Q: What surface does this 93-residue minibinder cover on its target, a bacterial toxin?

Target: MTRKIRFTRNARKHKIGQTHALFVIENNEPLRMPGLLDCESKLLWIGVDDRGLELEIMGIESADEIFLIHVMPTAFIKRGRDEY

Starting binder: MSERERLRKFFDRHFKFKSEKQANERFNLFLQLSETLSETKNVEEFNKKLDGFSLDELKFIYSIIKEIGSYFLGDKSASEIAEYLEKRIKELQ

The predicted pose of the binder on its target:
């Protein structure tokens, strides 16, 4: 099944080119994030893109489409880590 | 790589702990929270289930919700749960 992937404004926030994000999506199995029964499904990809940069990608799954809401280099994850 | 292993890598990117023992204990709490979420209809019912956790556990659950809650709950639900946790934590302190 081929699903159309759409990039939201928030997914472009870190200025990762679409081809790099699609490379990660095409080469990695998504992780279905746990969530409440009445909420939309979220998919997470984590993988190295075609340039060697590791990306974290989150998408919202609907019938024939996936809306990417988050594309970020994993190196940018900084908040809250030092508190533990 | 299994789903558990991929979820652990995601968890480890967002949380750093002083020891492997602590990291394992907190990841197990995250897994318990994840299971509870997947069995629960909505925020209201989920908040009731939070009453079964200790103060120490609730503090870490709060950090989970604040750091990565929107990744699996969306902004609205994550905010509502965070507000409940803030109240619950204050009640127990």
């Amino acid at each position: 099944m081929t699903r159309k992937i759409r990039f939201t404004r928030n997914a472009r926030k870190h200025k990762i080119g679409q081809t790099h994000a699609l490379f990660v999506i095409e080469n990695n199995e998504p992780l279905r994030m746990p969530g409440l029964l009445d909420c939309e499904s979220k998919l997470l990809w984590i993988g190295v893109d075609d340039r060697g940069l590791e990306l974290e990608i989150m998408g919202i799954e609907s019938a024939d489409e996936i809306f990417l809401i988050h594309v970020m280099p994993t190196a940018f994850i900084k908040r809250g880590r030092d508190e533990y | 790589m299994s789903e558990r292993e991929r979820l652990r890598k995601f968890f480890d990117r967002h949380f750093k702990f002083k020891s492997e023992k602590q990291a394992n204990e907190r990841f197990n709490l995250f897994l318990q929270l994840s299971e509870t979420l997947s069995e629960t209809k909505n925020v209201e019912e989920f908040n009731k289930k939070l009453d079964g956790f200790s103060l120490d556990e609730l503090k870490f659950i709060y950090s989970i919700i604040k750091e990565i809650g929107s990744y699996f709950l969306g902004d609205k639900s994550a905010s509502e749960i965070a507000e409940y946790l803030e109240k619950r934590i204050k009640e127990l302190q």

A: It covers a largely hydrophobic face of strands, the neighbouring loops and a helix leading to the C-terminal tail. All structures here, and all effects of mutations on binding, are computed rather than measured.

Q: What does S34L do in the binder's helix 2?

A: Ser34 rests against target Pro34. Computed binding goes up, and this variant becomes the parent sequence. Leucine meets the same proline, probably giving its ring more nonpolar cover.

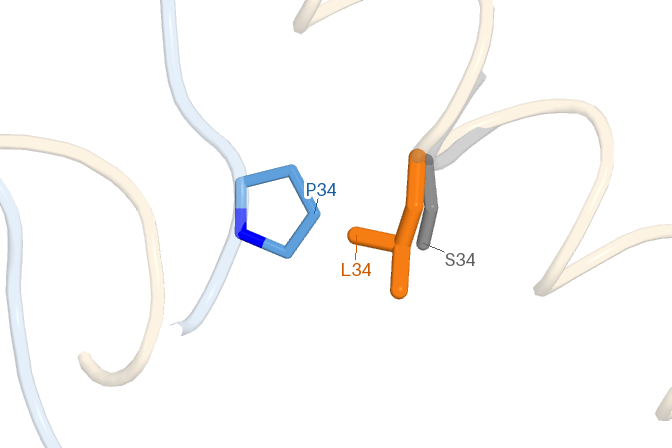
S34L beside target Pro34, with the old side chain gray, the new one orange and target residues blue. Throughout, dashed lines are the polar contacts of just the one model drawn; the discussion ignores those that don't recur across predictions.

Q: And K16D, in the loop after helix 1?

A: Lys16 grazes target Gly80, Arg81 and Asp82. Computed binding holds steady, so the parent sequence stays. Aspartate also only brushes the tail, perhaps too lightly for charge to matter.

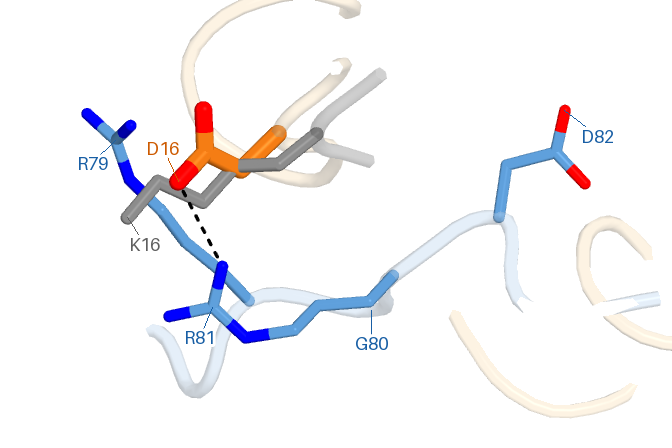
K16D near target Arg79, Gly80, Arg81 and Asp82.

Q: What about the loop mutations K16E+F17R+K41A?

A: Lys16 skims the tail, Phe17 lies against target Tyr84, and Lys41 skirts target Leu36 to Asp38. Computed binding is about the same, and none is kept. The binder shifts and Arg17 finds no lasting partner, but new contacts elsewhere may compensate.

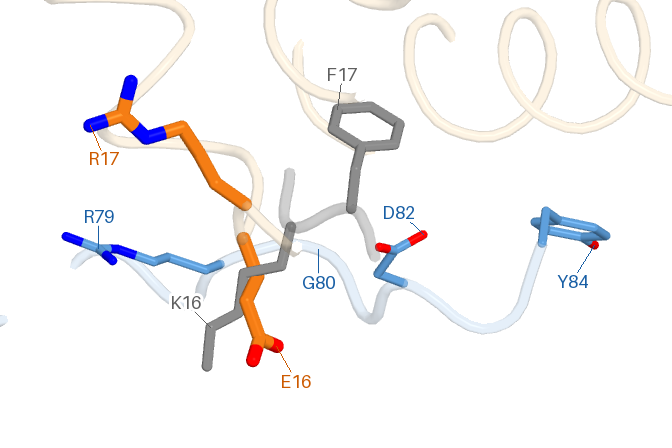
K16E+F17R with target Arg79, Gly80, Asp82 and Tyr84.

Q: How does Y71I fare in helix 4?

A: Tyr71 covers target Leu44, Glu56 and Met58, hydrogen bonding to Glu56. Computed binding goes down. Isoleucine touches target Met58 and His70, and losing the other two partners is the likely cost.

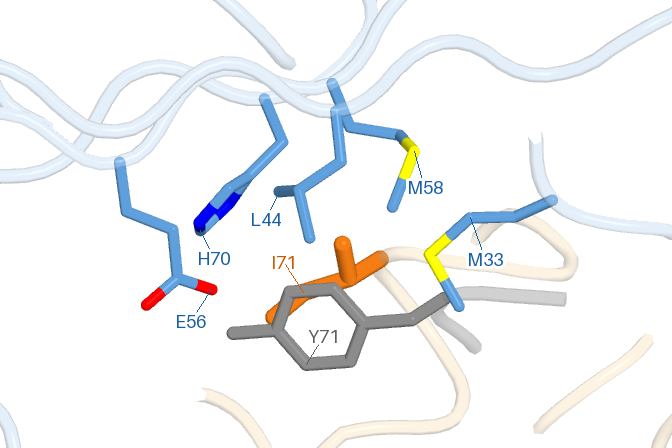
Y71I among target Leu44, Glu56, Met58 and His70.

Q: And Y71F?

A: This removes only the hydroxyl that bonds to target Glu56. Computed binding goes down here too. Phenylalanine has the same partners as isoleucine, suggesting that the hydrogen bond helps seat the ring.

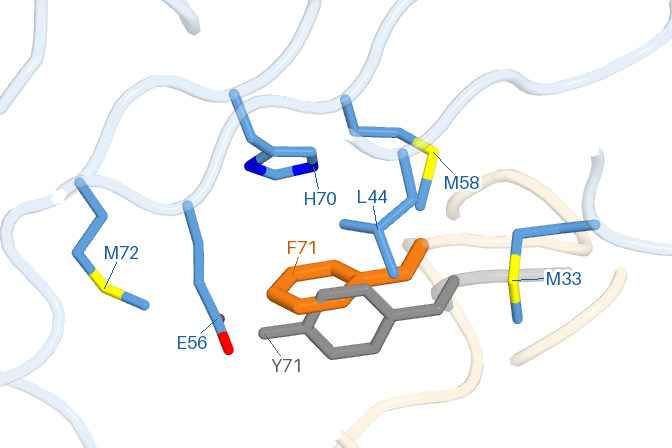
Y71F among target Leu44, Glu56, Met58 and His70.

Q: What happens with E3W+E39A+Y71N?

A: Glu3 in helix 1 touches target Leu31, Glu39 in helix 2 grazes target Leu37, and Tyr71 spans the strands. Computed binding goes down. Trp3 adds a bond to target Arg32's backbone, Ala39 has no stable contact, and Asn71 retains only target Met58. The missing tyrosine is a plausible cause, though not isolated here.

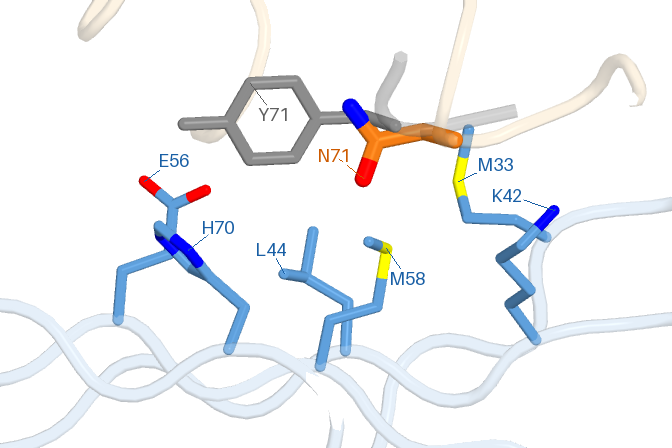
Y71N with target Leu44, Glu56 and Met58.

Q: What about L37E in helix 2?

A: The binder's Leu37 nestles against target Gly35 and Leu36. Computed binding goes down sharply, and no reliable bound arrangement emerges. Burying a carboxylate against this nonpolar loop is probably costly.

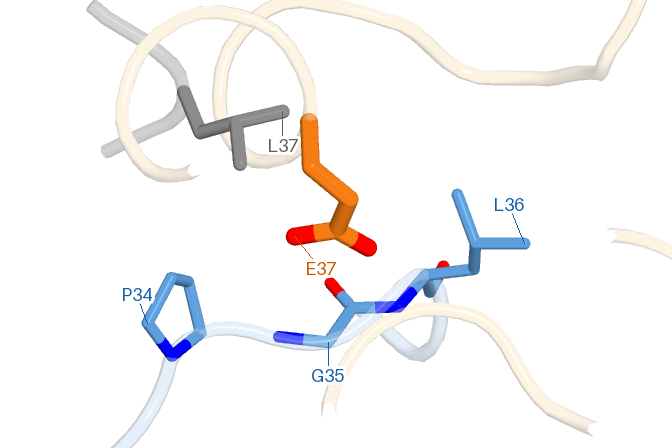
L37E beside target Pro34, Gly35 and Leu36.

Q: And F15Y+F17W+L34D?

A: In the binder's loop, Phe15 brushes target Tyr84 and Phe17 leans on it, while Leu34 covers target Pro34. Computed binding goes far down, leaving the binder's placement uncertain. A charge facing proline may be unfavorable, but the three effects cannot be separated.

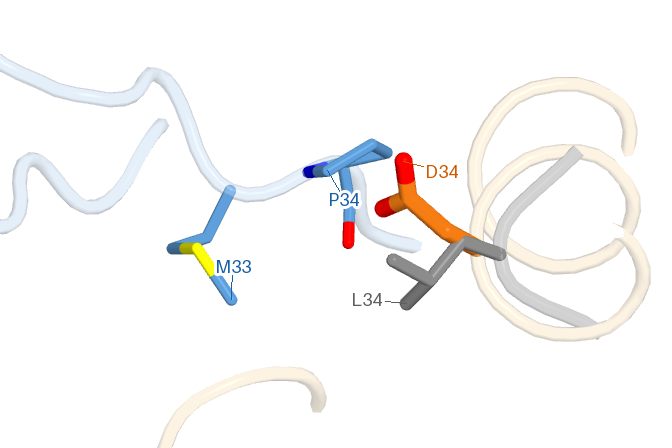
L34D, with the variant laid onto the earlier pose, near target Met33 and Pro34.

Q: What does H14Y do in helix 1?

A: His14 contacts target Ile77 and shares a backbone hydrogen bond with target Gly80. Computed binding barely changes, so histidine stays. Tyrosine keeps the Ile77 contact and bonds to target Glu56, so either polar ring seems to fit.

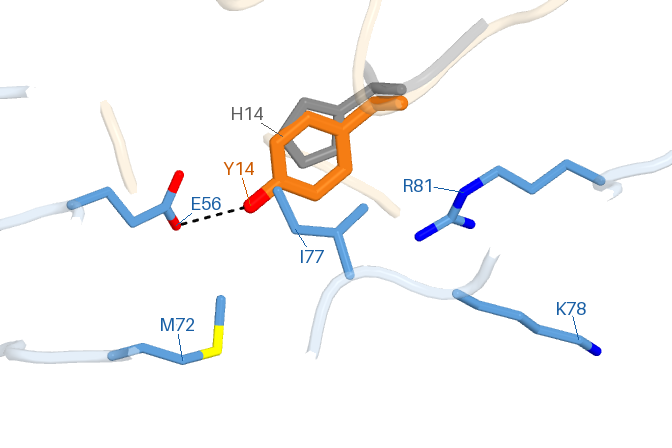
H14Y near target Glu56 and Ile77.

Q: How about K18N+T40F+Y71D?

A: Loop residue Lys18 grazes target Asp82. Thr40, in another loop, touches target Leu36 and bonds to target Leu37 through the backbone, while Tyr71 bonds to target Glu56. Computed binding goes down steeply, with no dependable model of the complex. Asp71 might repel Glu56, though the other mutations could contribute.

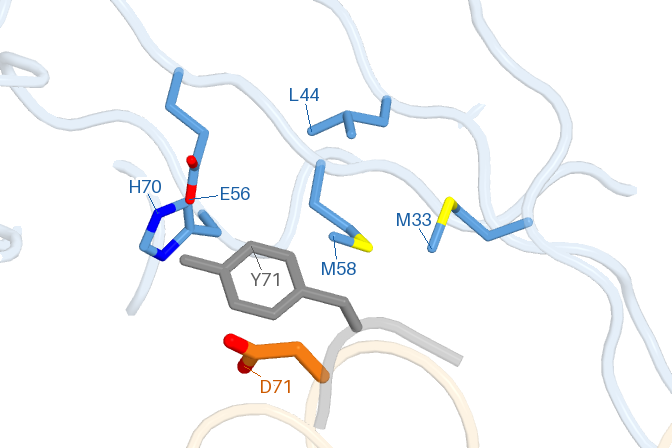
Y71D with target Leu44, Glu56 and Met58.

Q: And E3I?

A: Glu3 sits against target Leu31. With isoleucine, computed binding goes down. That contact survives and two distant ones disappear, so the local packing offers no clear explanation.

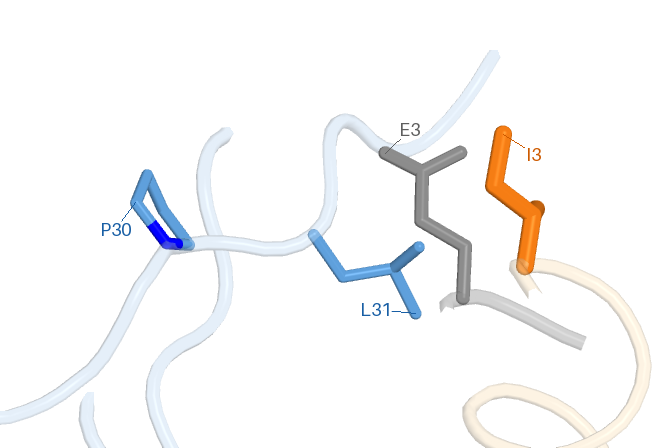
E3I beside target Pro30 and Leu31.

Q: What comes of R13Y in helix 1?

A: Arg13 forms a salt bridge with target Glu54 and lies along target Thr74 and Ile77. Computed binding stays level, and the parent sequence stands. Tyrosine hydrogen bonds to Glu54 and also reaches target Ile46, perhaps an even trade for the salt bridge.

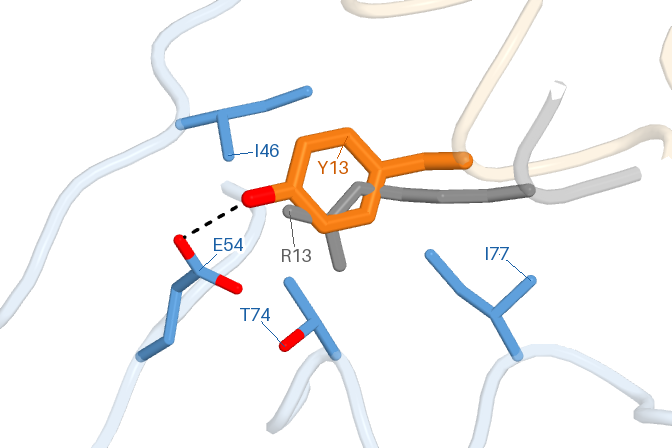
R13Y among target Ile46, Glu54, Thr74 and Ile77.

Q: And S63Y in helix 4?

A: Ser63 touches and hydrogen bonds to target Tyr84. Computed binding is essentially unchanged, so serine remains. Tyrosine keeps the contact without the bond, which a new backbone bond from binder Asp56 to Tyr84 may offset.

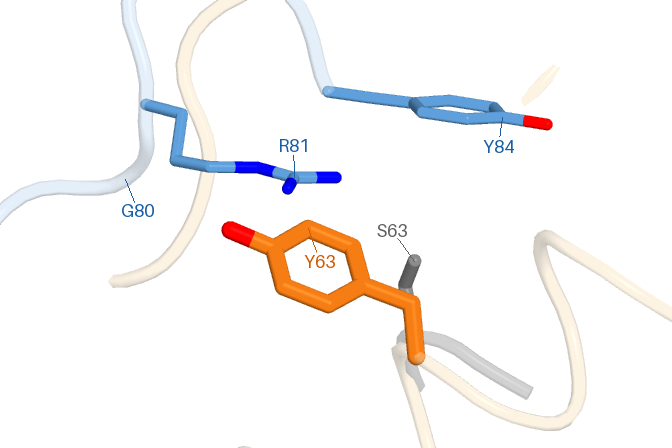
S63Y near target Gly80, Arg81 and Tyr84.

Q: What about K41Y+F46W+L73F?

A: Lys41 and helix 3's Phe46 lightly touch target Leu36. Loop residue Leu73 presses on it and makes a backbone bond to target Lys42. Computed binding goes down, and the new contacts cannot be assigned with confidence. The bulkier rings may together crowd this target loop.

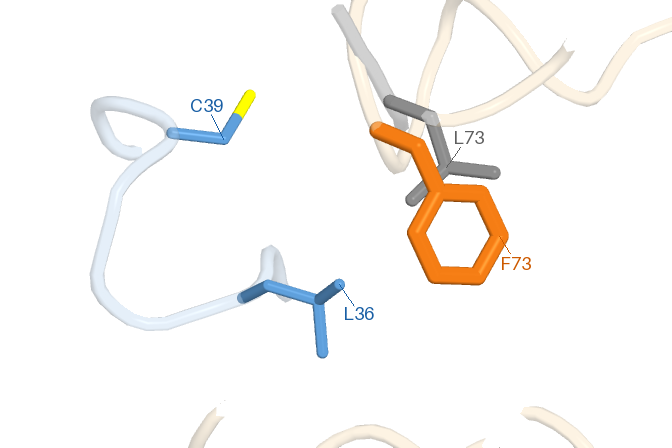
L73F beside target Leu36 and Cys39.

Q: How does R13I+Q22K+F72W fare?

A: Arg13 pairs with target Glu54, Gln22 in helix 2 bonds to target Tyr84's backbone, and Phe72 in helix 4 meets target Met33. Computed binding goes up, and all three join the parent sequence. Ile13 fits against target Ile46, Thr74 and Ile77, while binder Lys9 takes over the salt bridge. Lys22 only grazes Tyr84, and Trp72 keeps Met33 while bonding to target Pro34's backbone. The packing and the new bond may both help, but the trial credits no single mutation.

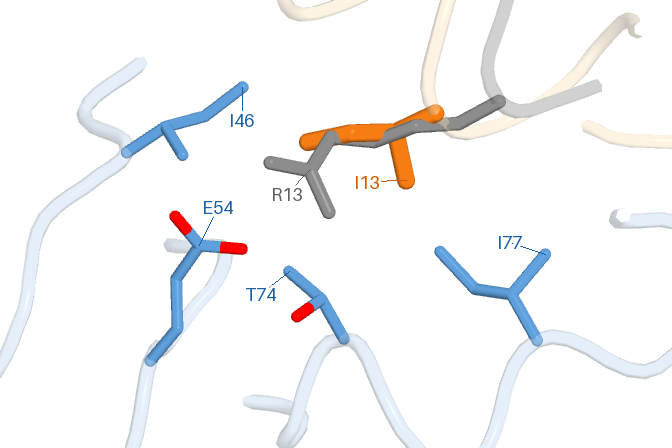
R13I among target Ile46, Glu54, Thr74 and Ile77.

Q: And F15I?

A: In this parent sequence, Phe15 has no lasting target contact. Computed binding goes down. Isoleucine has none either, so contacts don't explain it; perhaps the ring shapes the binder's own loop.

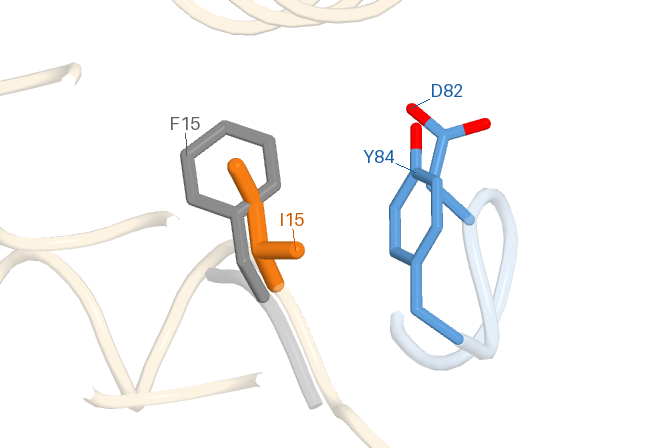
F15I near target Asp82 and Tyr84.

Q: What does G74S do, in the loop after helix 4?

A: Gly74 has no regular partner on the target. Computed binding goes up, and serine is carried forward. It merely brushes target Cys39, but the binder shifts, losing contacts at target Pro34 and Gly35 while the backbones of its Asp12, Ile13 and Phe15 bond to target Arg81. The benefit is probably indirect.

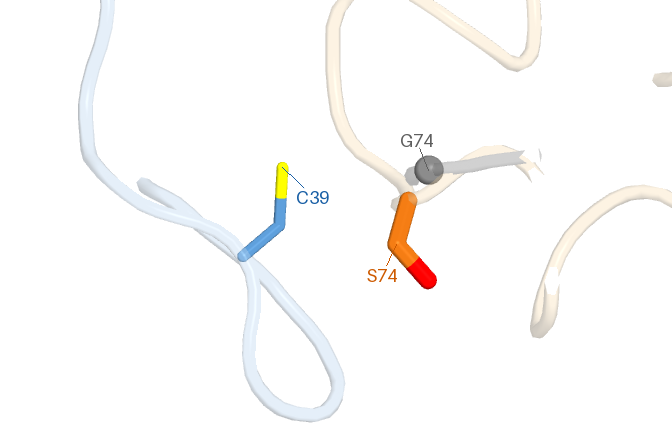
G74S near target Cys39, with the old binder laid onto the new pose.

Q: And K16E+T40S+G52S?

A: Lys16 now lies against target Arg81 and Glu83, with a backbone bond to target Tyr84. Thr40 skims target Leu37, and Gly52 in helix 3 has no steady partner. Computed binding goes down. The serines change little locally, but Glu16 moves to target Arg79, Gly80 and Asp82, and binder Asp12 and Ile13 lose their bonds to Arg81. Charge reversal may matter more with the tail closely engaged, although the serines could contribute.

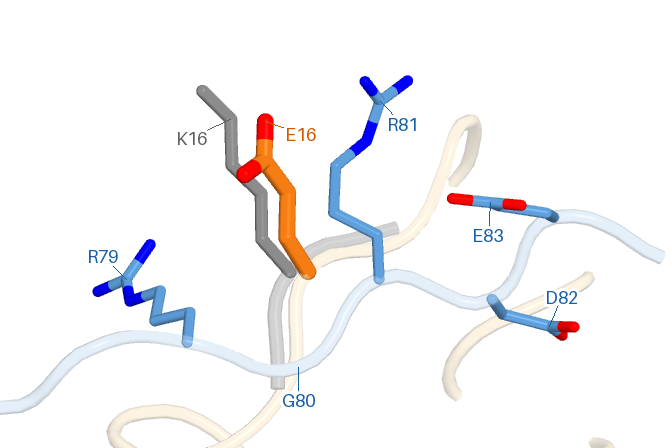
K16E beside target Arg79 through Glu83.

Q: Which design ranks best overall?

A: The one carrying S34L+R13I+Q22K+F72W+G74S. Its computed binding is far above the start's, and its interface is confidently predicted.

Its sequence: MSERERLRKFFDIHFKFKSEKKANERFNLFLQLLETLSETKNVEEFNKKLDGFSLDELKFIYSIIKEIGSYWLSDKSASEIAEYLEKRIKELQ

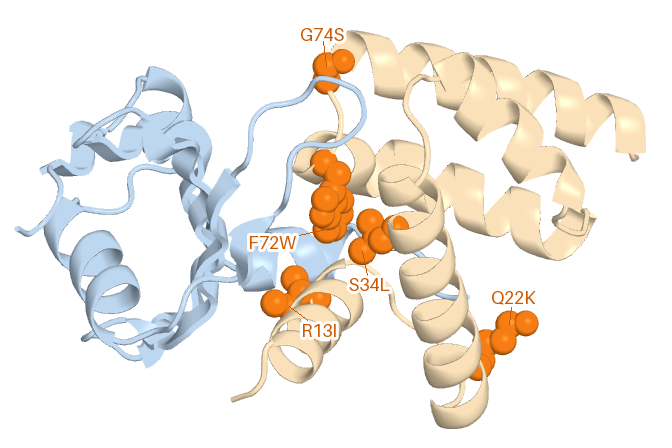
The final complex, with the target pale blue, the binder pale orange and side chains differing from the start as orange spheres.

Q: So what does this target want from a binder?

A: The predictions favor nonpolar packing supported by well-placed polar groups. On the target's strands, that means binder Phe10 over Leu44 and Ile46, Tyr71 bonding to Glu56, and Lys9 pairing with Glu54. Binder position 13 accepts varied side chains that cover target Thr74 and Ile77, and position 14 takes histidine or tyrosine.

Along target Met33 to Leu37, they favor hydrophobic partners: binder Leu37, Trp72 and Leu73. Leucine also outranks serine at binder position 34, though its proline contact is absent from the final model. The target's tail is held largely by backbone bonds, with binder Lys16 beside Glu83 and Phe15, Phe17 and Phe60 around Tyr84.

They disfavor an acid at binder position 37, replacing Tyr71, and isoleucine at positions 3 or 15. Less certainly, since those mutations came in groups, they argue against an acid at 34, an acid at 16 once the tail is engaged, and added bulk at 41, 46 and 73 together.